The target is a type 1 pili tip component from Gammaproteobacteria.

Target sequence: MTSNLIKNMLADWEQKSTNAKEQVSTSIVLNKADLIKVDALAESYQLPAADLLANLINTALREVEVQIPYVAGTRVIRTEEGDPIYEDIGRTPGYLAAKARLKSGS

Starting binder sequence: QSARERADDLVEDAMILMNNPNFRRRLRRAARRGGIRGFAEVAAEFIAESIGLREAREEWEELLQEEFEAEPELYEQFIQILEEEEAAEAAAAQ

Folding the sequences together gives this model.
């Protein structure tokens, strides 16, 4: 099934629904043109601009996760029922490990 | 971190690992042989190996199994992806 993350997000906005889980405040620098687009969307959908921006970032992160490629190395790390399992030398293992460390709070 | 939050994280990590064809192949076999239990075992194994925390595997297997049993629609989402990818792989091999 092809991902429809943006389409589903827009459907949520029609229903006045955005992401409201654990939130923290931070400061970021944006292109002026991008902020104008966010503000225009907020006005059009009648939702707070900050909520839309947070939801856009969350949706983009989910799409990034879908798109990170597996990259097979040459080293077989195990064999199961005759099937070799190759090391993933792409970005996924490091991303998962970093995510786990950051969630532990150290 | 609560058990529910950790189970949600594990489901997310399993979804990210779906980019790995070895993971998909192993999951298909495990799900056909043992359903949710087989799926959870393989998913926990791959997550633990990818993160480098092999000692967590058994705990994570139990969390995944409980989560999928409580919300079988999540499990079915994975099964649907596995079926679609298998069909795409078969078409590409023609």
């Amino acid at each position: 099934m092809t991902s429809n993350l943006i389409k589903n997000m827009l459907a949520d906005w029609e229903q006045k629904s955005t992401n409201a889980k654990e939130q923290v405040s931070t400061s970021i620098v944006l292109n002026k043109a991008d902020l104008i687009k966010v503000d225009a969307l907020a006005e059009s959908y009648q939702l707070p601009a900050a909520d839309l921006l947070a939801n856009l970032i969350n949706t983009a992160l989910r799409e990034v996760e879908v798109q990170i490629p597996y990259v097979a190395g040459t080293r077989v790390i195990r064999t199961e029922e005759g099937d070799p399992i190759y090391e993933d030398i792409g970005r996924t293992p490091g991303y998962l490990a970093a995510k786990a460390r950051l969630k532990s709070g150290s | 971190q609560s058990a529910r939050e950790r189970a949600d994280d594990l489901v997310e990590d399993a979804m990210i690992l779906m980019n790995n064809p070895n993971f998909r192949r192993r999951l298909r076999r495990a799900a056909r042989r043992g359903g949710i239990r087989g799926f959870a075992e393989v998913a926990a194994e791959f997550i633990a190996e990818s993160i480098g925390l092999r000692e967590a595997r058994e705990e994570w297997e139990e969390l995944l199994q409980e989560e999928f049993e409580a919300e079988p629609e999540l499990y079915e989402q994975f099964i649907q992806i596995l079926e679609e990818e298998e069909a795409a792989e078969a078409a590409a091999a023609q």

Every structure and binding outcome here is a computer prediction, with none measured in the laboratory.

## Mutant 1

Q: The binder's loop residue Asn19 hydrogen-bonds to target Thr92 and the Ile68 backbone, while Glu84 in helix 5 has no steady contact. Is N19Y+E84W predicted to make the binder stickier?

A: No, far less sticky, and no reliable pose emerges. Either bulky ring may be hard to accommodate. The starting design remains the incumbent.

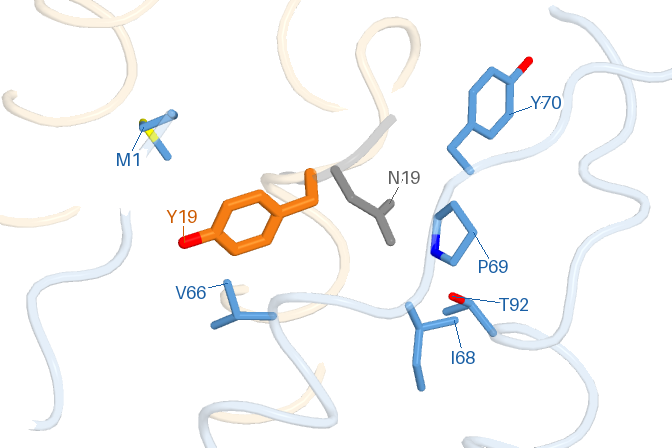
N19Y near target Ile68 and Thr92, with the old side chain gray, the new one orange and target residues blue. Only one of the repeated predictions is pictured each time, with dashes for its possible hydrogen bonds; the text follows the consensus of the predictions, so the two can differ.

## Mutant 2

Q: Binder Met15 in helix 1 has no steady contact, and Asn19 bonds to target Ile68 and Thr92. Would predictions prefer M15I+N19P over the incumbent?

A: Yes, it is predicted to bind better and becomes the incumbent. The pose shifts: Ile15 meets target Met9, Leu10 and Trp13, Pro19 meets target Ile6, and binder Asp8 and Val11 also reach Trp13. Covering this hydrophobic patch probably outweighs the lost hydrogen bonds.

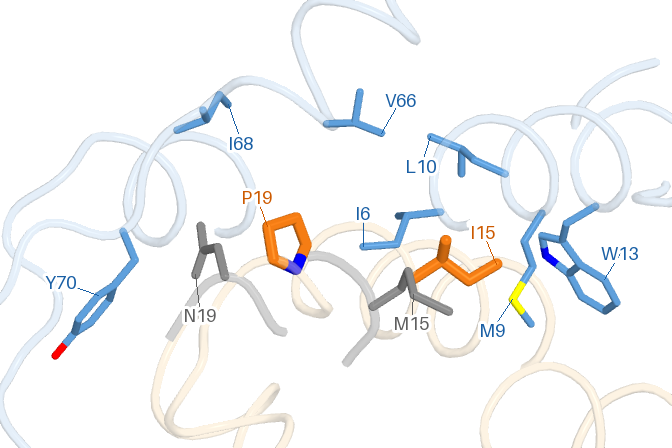
M15I and N19P with target Ile6, Met9, Leu10 and Trp13.

## Mutant 3

Q: Binder Arg26 in helix 2 lies against target Arg78, and Ile81 in helix 5 touches target Leu5, Ile6 and Met9. Can R26T+I81V out-bind the incumbent in the prediction?

A: Yes, it can, and both mutations carry forward. Thr26 still touches Arg78, Val81 retains Met9, and binder Glu49 switches its salt bridge from target Arg78 to Arg75. Relief of repulsion between the arginines is a plausible cause.

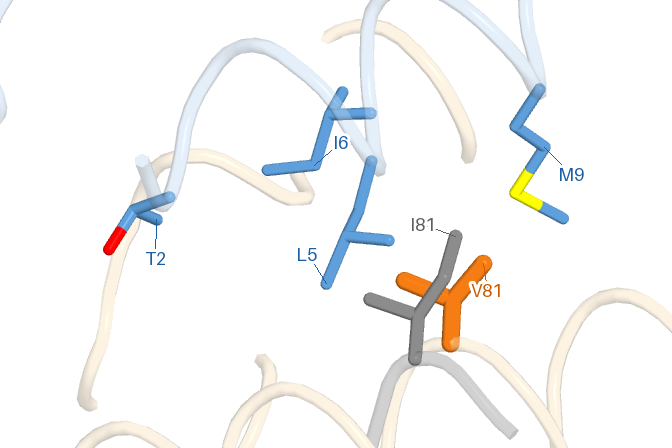
I81V with target Leu5, Ile6 and Met9.

## Mutant 4

Q: Binder Asp8 in helix 1 touches target Trp13, and Ile15 covers target Met9, Leu10 and Trp13. What does D8E+I15M do to predicted affinity?

A: It leaves it about unchanged, so the incumbent stays. Met15 covers the same patch, suggesting that either hydrophobic residue fits. Glu8 adds hydrogen bonds to target Ser17, Thr18 and Asn19 without net benefit.

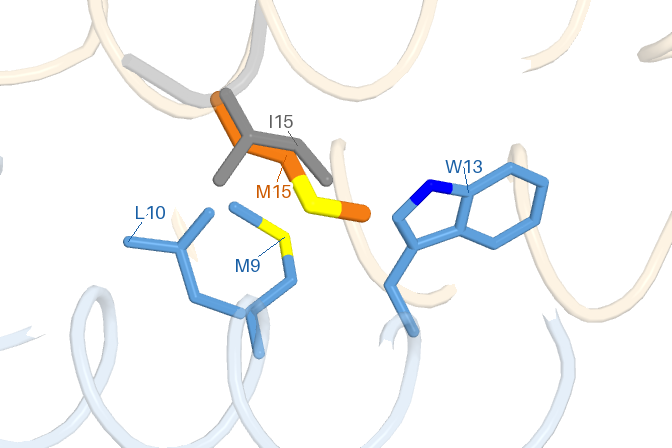
I15M with target Met9, Leu10 and Trp13.

## Mutant 5

Q: Binder Arg33 in helix 2 grazes target Glu80, and Leu74 in helix 5 rests on target Trp13. Is R33N+L74Y predicted to bind worse than the incumbent?

A: No, it is roughly equivalent and is not kept. Asn33 has no steady contact, while Tyr74 touches target Trp13 and Lys16, apparently standing in for leucine.

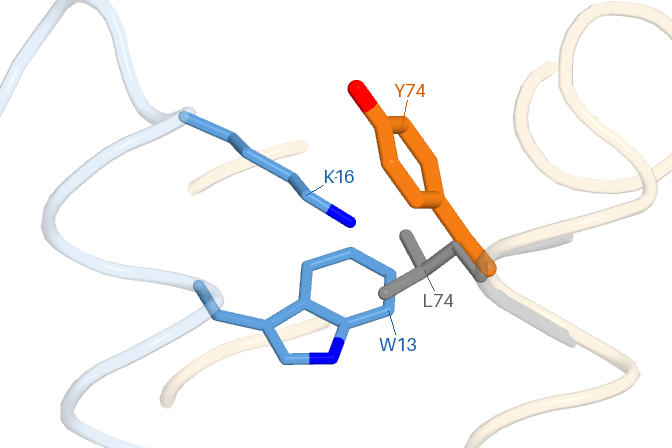
L74Y with target Trp13 and Lys16.

## Mutant 6

Q: Binder Asp8 touches target Trp13, and Ile16 in helix 1 sits against target Glu65 and Leu96. Does D8M+I16M make a better predicted binder?

A: No, a worse one, and it is dropped. The methionines add contacts with target Ser17 and Tyr95, respectively, but binder Asp13 loses its salt bridge to target Lys99. That loss may outweigh the added packing.

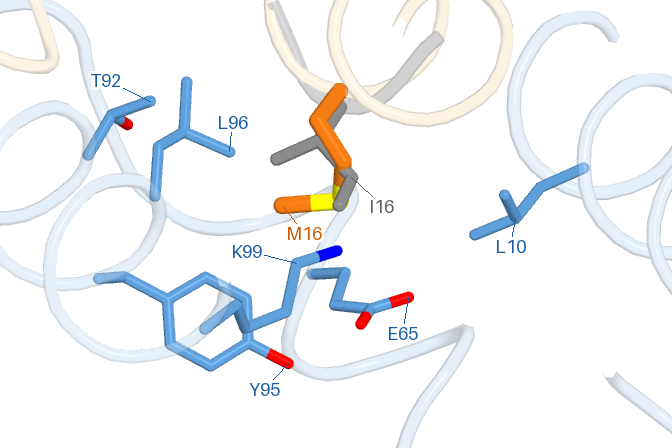
I16M with target Glu65, Tyr95, Leu96 and Lys99.

## Mutant 7

Q: Binder Ser50 in helix 3 touches target Pro93, and Leu74 touches target Trp13. Is S50G+L74W expected to make the binder stickier?

A: No, far less sticky, with no dependable pose, so the incumbent stands. Glycine may loosen the helix, or tryptophan may be too large.

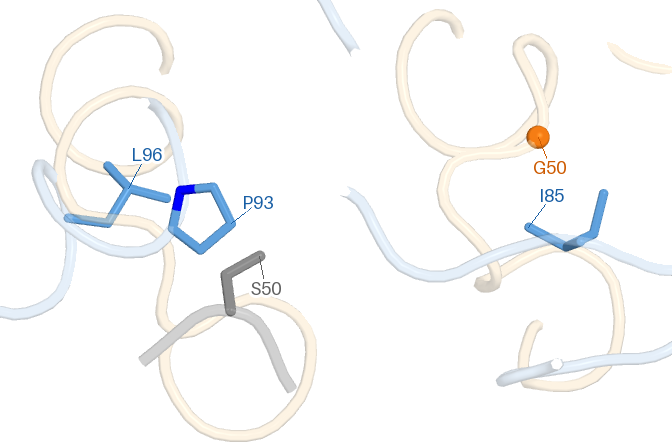
S50G overlaid on the incumbent's pose, near target Pro93 and Leu96.

## Mutant 8

Q: Binder Arg29 in helix 2 touches target Glu80 and salt-bridges Glu81. Binder Glu49 in helix 3 touches target Ile77 and pairs with Arg75, near the like-charged Glu87. Would predictions prefer R29M+E49Q?

A: No, the incumbent is predicted to bind far better. The mutant cannot be placed with confidence, perhaps because both salt bridges lose a charged partner.

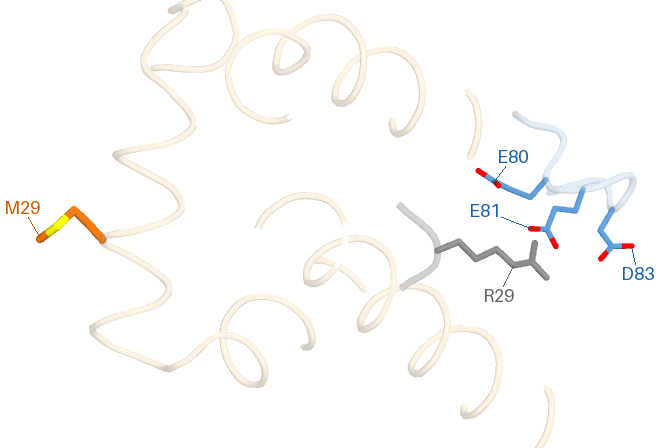
R29M overlaid on the incumbent's pose, near target Glu80, Glu81 and Asp83.

## Mutant 9

Q: Binder Ser50 touches target Pro93, and neighboring Ile51 touches target Leu96 and Ala97. Can S50Y+I51L out-bind the incumbent in the prediction?

A: No, it roughly ties and is set aside. Leu51 keeps the same partners, while Tyr50 hydrogen-bonds to target Asp88 and spreads over Thr92, Pro93 and Leu96. There seems to be room here, but little reward for filling it.

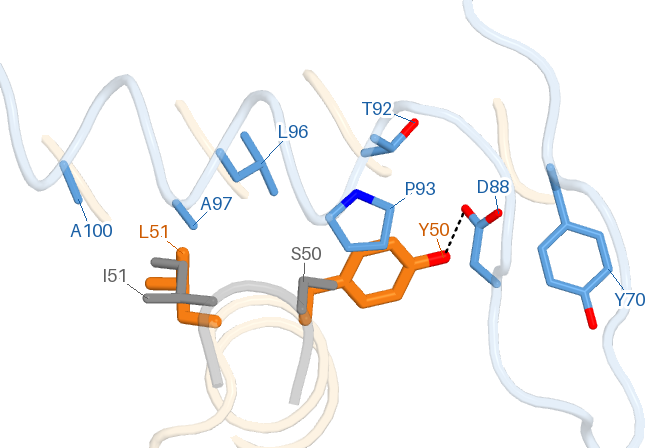
S50Y and I51L with target Asp88, Pro93, Leu96 and Ala97.

## Mutant 10

Q: Binder Arg24 in helix 2 brushes target Thr2 and Ile6, and Leu74 touches target Trp13. What does R24E+L74S do to predicted affinity?

A: It lowers it sharply, leaving the pose uncertain and the incumbent in place. Serine probably covers Trp13 poorly, though the charge reversal could also be responsible.

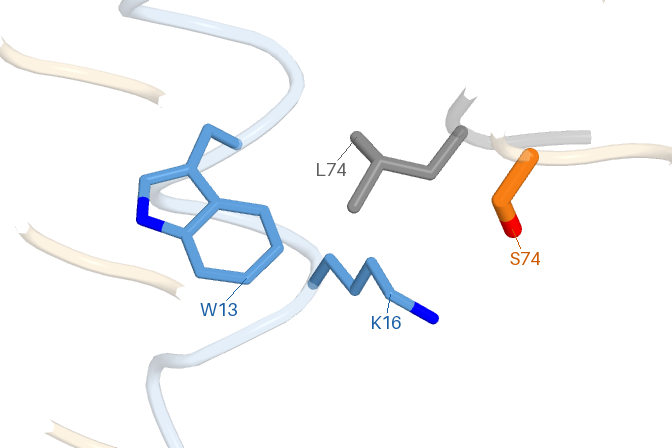
L74S overlaid on the incumbent's pose, near target Trp13 and Lys16.

## Mutant 11

Q: Binder Val42 in helix 3 grazes target Arg78. Binder Glu85 in helix 5 hydrogen-bonds to target Thr2 and touches Leu5. Is V42I+E85D predicted to bind worse than the incumbent?

A: No, better, and it becomes the incumbent. Ile42 still only grazes Arg78, Asp85 keeps the hydrogen bond, and binder Arg24 settles against Thr2. These small changes do not clearly explain the gain.

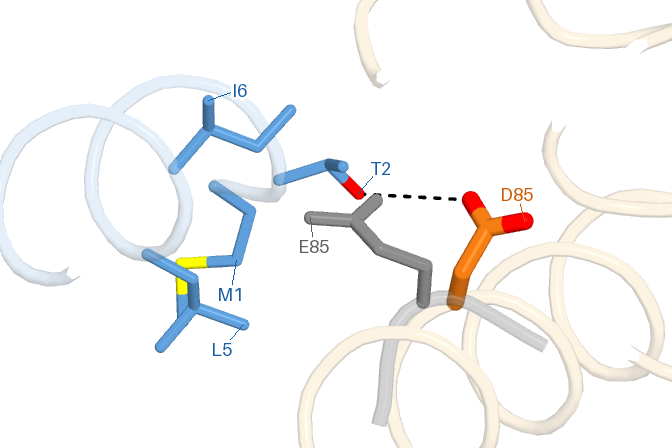
E85D with target Thr2 and Leu5.

## Mutant 12

Q: Binder Ile16 touches target Glu65 and Leu96, and Asp85 hydrogen-bonds to target Thr2. Does I16V+D85E make a better predicted binder?

A: No, a worse one, so neither mutation stays. Val16 keeps its partners but may fill the space less well, while Glu85 only brushes Thr2.

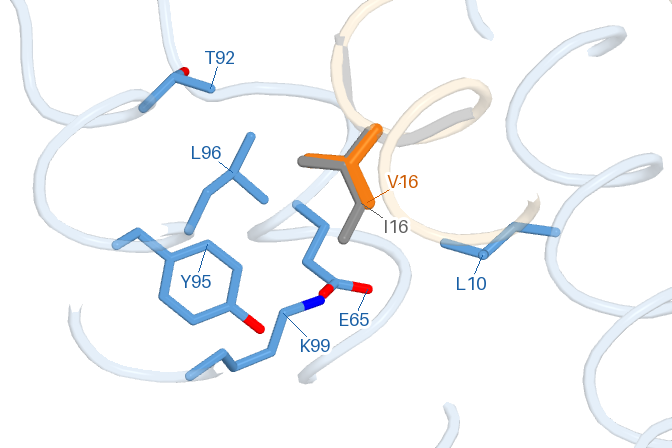
I16V with target Glu65 and Leu96.

## Mutant 13

Q: In helix 5, binder Leu74 touches target Trp13 and Glu84 touches target Leu5. Is L74F+E84N predicted to make the binder stickier?

A: No, about equally sticky, so the incumbent remains. Phe74 touches target Met9 and Trp13, and Asn84 retains Leu5. Binder Arg29 gains a salt bridge to target Asp83 while Asp85 loses its bond to target Thr2, so the changes may cancel.

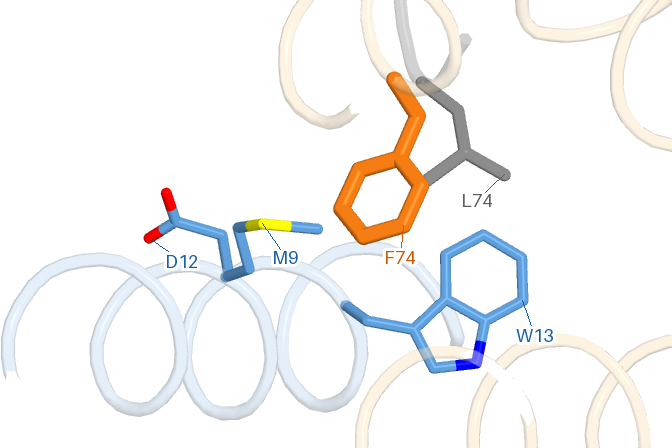
L74F with target Met9 and Trp13.

## Mutant 14

Q: Binder Ile16 rests on target Glu65 and Leu96, and Asp85 bonds to target Thr2. Would predictions prefer I16T+D85Y?

A: No, the incumbent is predicted to bind far better, and the mutant has no trustworthy pose. Threonine may be too polar beside Leu96, or tyrosine too bulky beside Thr2.

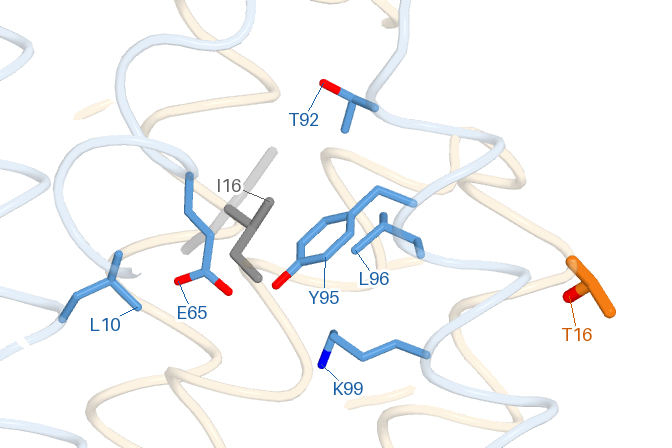
I16T overlaid on the incumbent's pose, near target Glu65 and Leu96.

## Mutant 15

Q: Binder Arg29 now salt-bridges target Glu80, and Gln77 in helix 5 hydrogen-bonds to target Asp12. Can R29Y+Q77T out-bind the incumbent in the prediction?

A: No, it falls far short, lacks a reliable pose and is dropped. As with R29M, the charge facing an acidic loop disappears, though shortening Gln77 may also matter.

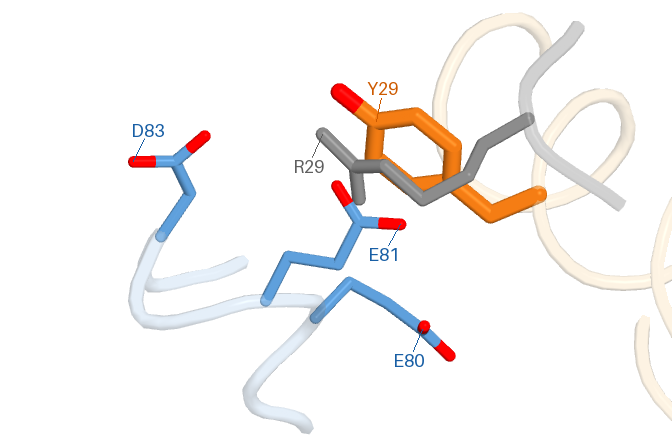
R29Y near target Glu80, Glu81 and Asp83.

## Mutant 16

Q: Binder Asp8 touches target Trp13 and bonds to it through the backbone, while Pro19 touches target Ile6 and Val66. What does D8E+P19N do to predicted affinity?

A: It leaves it about unchanged, and the incumbent stays. Glu8 again bonds to target residues Ser17 through Asn19, and binder Asn19 bonds to the backbone of target Glu65 and Val66. Proline appears replaceable, at least alongside Glu8.

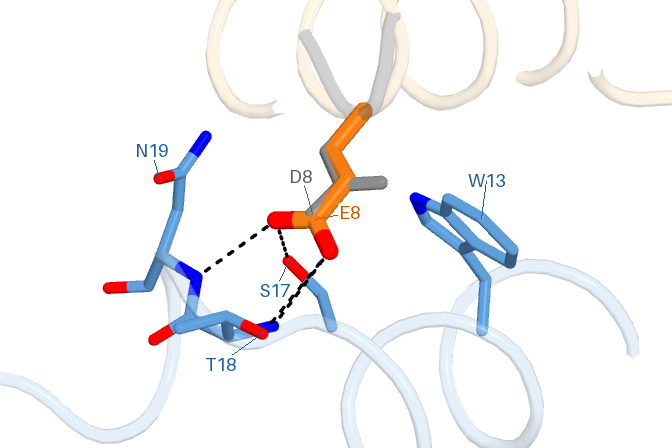
D8E with target Trp13, Ser17, Thr18 and Asn19.

## Mutant 17

Q: Binder Glu67 in helix 4 grazes target Trp13, and Glu71 in the following loop salt-bridges target Lys16. Is E67L+E71M predicted to bind worse than the incumbent?

A: No, better, and both mutations carry forward. Leu67 and Met71 both lie against Trp13, and binder Met18 gains contact with target Met9. Enclosing the large aromatic ring in nonpolar side chains probably repays the lost salt bridge.

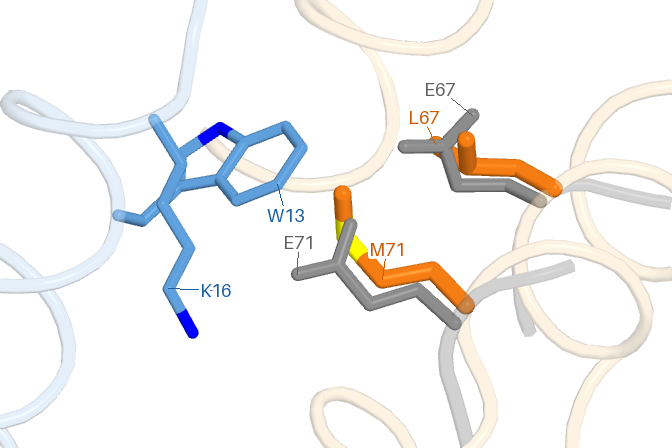
E67L and E71M with target Trp13 and Lys16.

## Mutant 18

Q: Binder Ile16 touches target Glu65 and Leu96, and loop residue Asn20 touches target Tyr70. Does I16N+N20W make a better predicted binder?

A: No, a far worse one, and it is discarded. Asn16 keeps its neighbors and Trp20 adds target Ile77, but binder Asp8 loses hydrogen bonds to target Trp13 and Thr18, and Glu12 nears the like-charged target Glu65. Either mutation may be unseating helix 1.

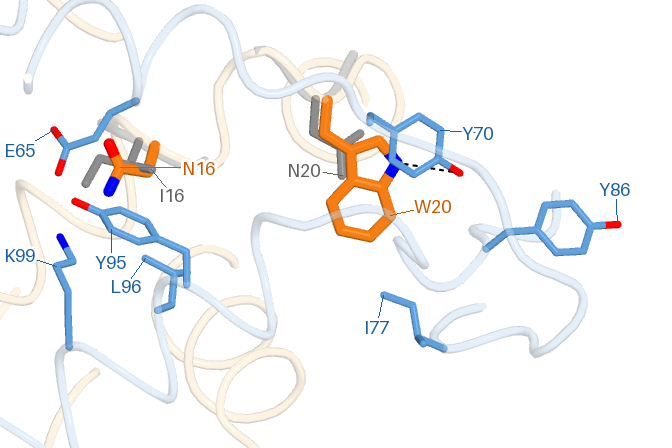
I16N and N20W with target Glu65, Tyr70, Ile77 and Leu96.

## Mutant 19

Q: Binder Ile16 touches target Glu65 and Leu96, and Leu67 touches target Trp13. Is I16K+L67G predicted to make the binder stickier?

A: No, far less sticky, so the incumbent holds. Lys16 pairs with target Glu65 but approaches the like-charged Lys99, and binder Glu12 loses salt bridges to target Lys99 and Lys103. Gly67 loses touch with Trp13, so both mutations plausibly contribute.

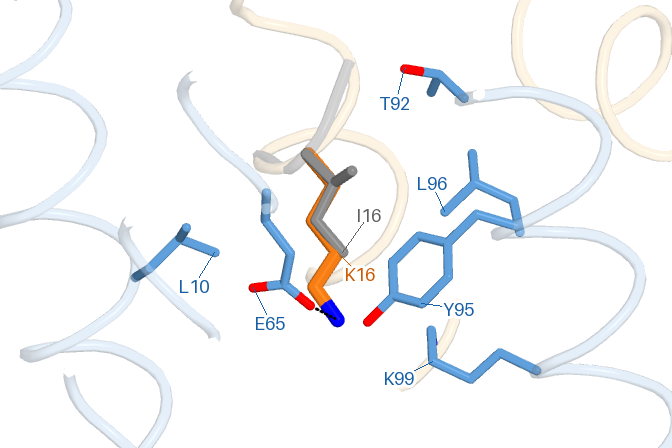
I16K with target Leu10, Glu65, Leu96 and Lys99.

## What the target wants

The best design is mutant 17, which carries M15I+N19P+R26T+V42I+E67L+E71M+I81V+E85D. It has a confidently modelled interface and is predicted to bind far better than the starting design.

Final binder sequence: QSARERADDLVEDAIILMPNPNFRRTLRRAARRGGIRGFAEIAAEFIAESIGLREAREEWEELLQELFEAMPELYEQFIQVLEEDEAAEAAAAQ

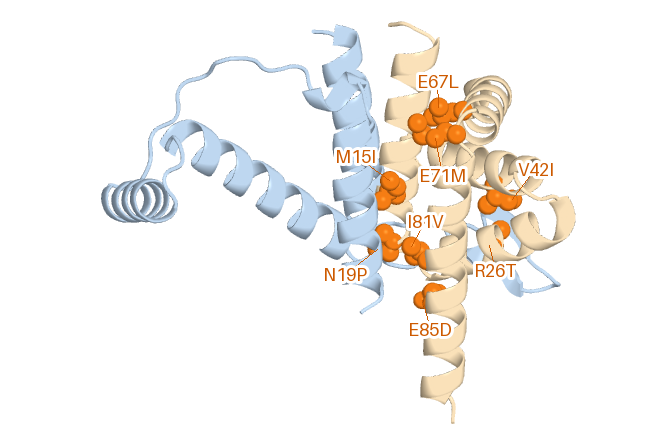
The final complex, with the target pale blue, the binder pale orange and side chains that differ from the start as orange spheres.

The predictions favor hydrophobic cover for target Ile6, Met9, Leu10 and especially Trp13, supplied by binder positions 11, 15, 18, 19, 67, 71, 74 and 81. Position 15 accepts isoleucine or methionine, and position 74 accepts leucine, phenylalanine or tyrosine. Beside target Leu96, they favor isoleucine at binder position 16, where every replacement accompanies a decline, supported by nonpolar residues at 17 and 51.

Around this core, they favor complementary charges: binder Asp9, Glu12 and Asp13 facing target Lys99 and Lys103, binder Arg29 facing target Glu80 and Glu81, and binder Glu45 and Glu49 facing target Arg78 and Arg75. Neutral threonine appears to suit binder position 26, and aspartate position 85.

They disfavor polar residues at binder position 16, loss of the charge at 29, and tiny side chains beside target Trp13, and extra contacts alone promise no gain. Because every mutant changes two residues, each single-position preference remains an inference.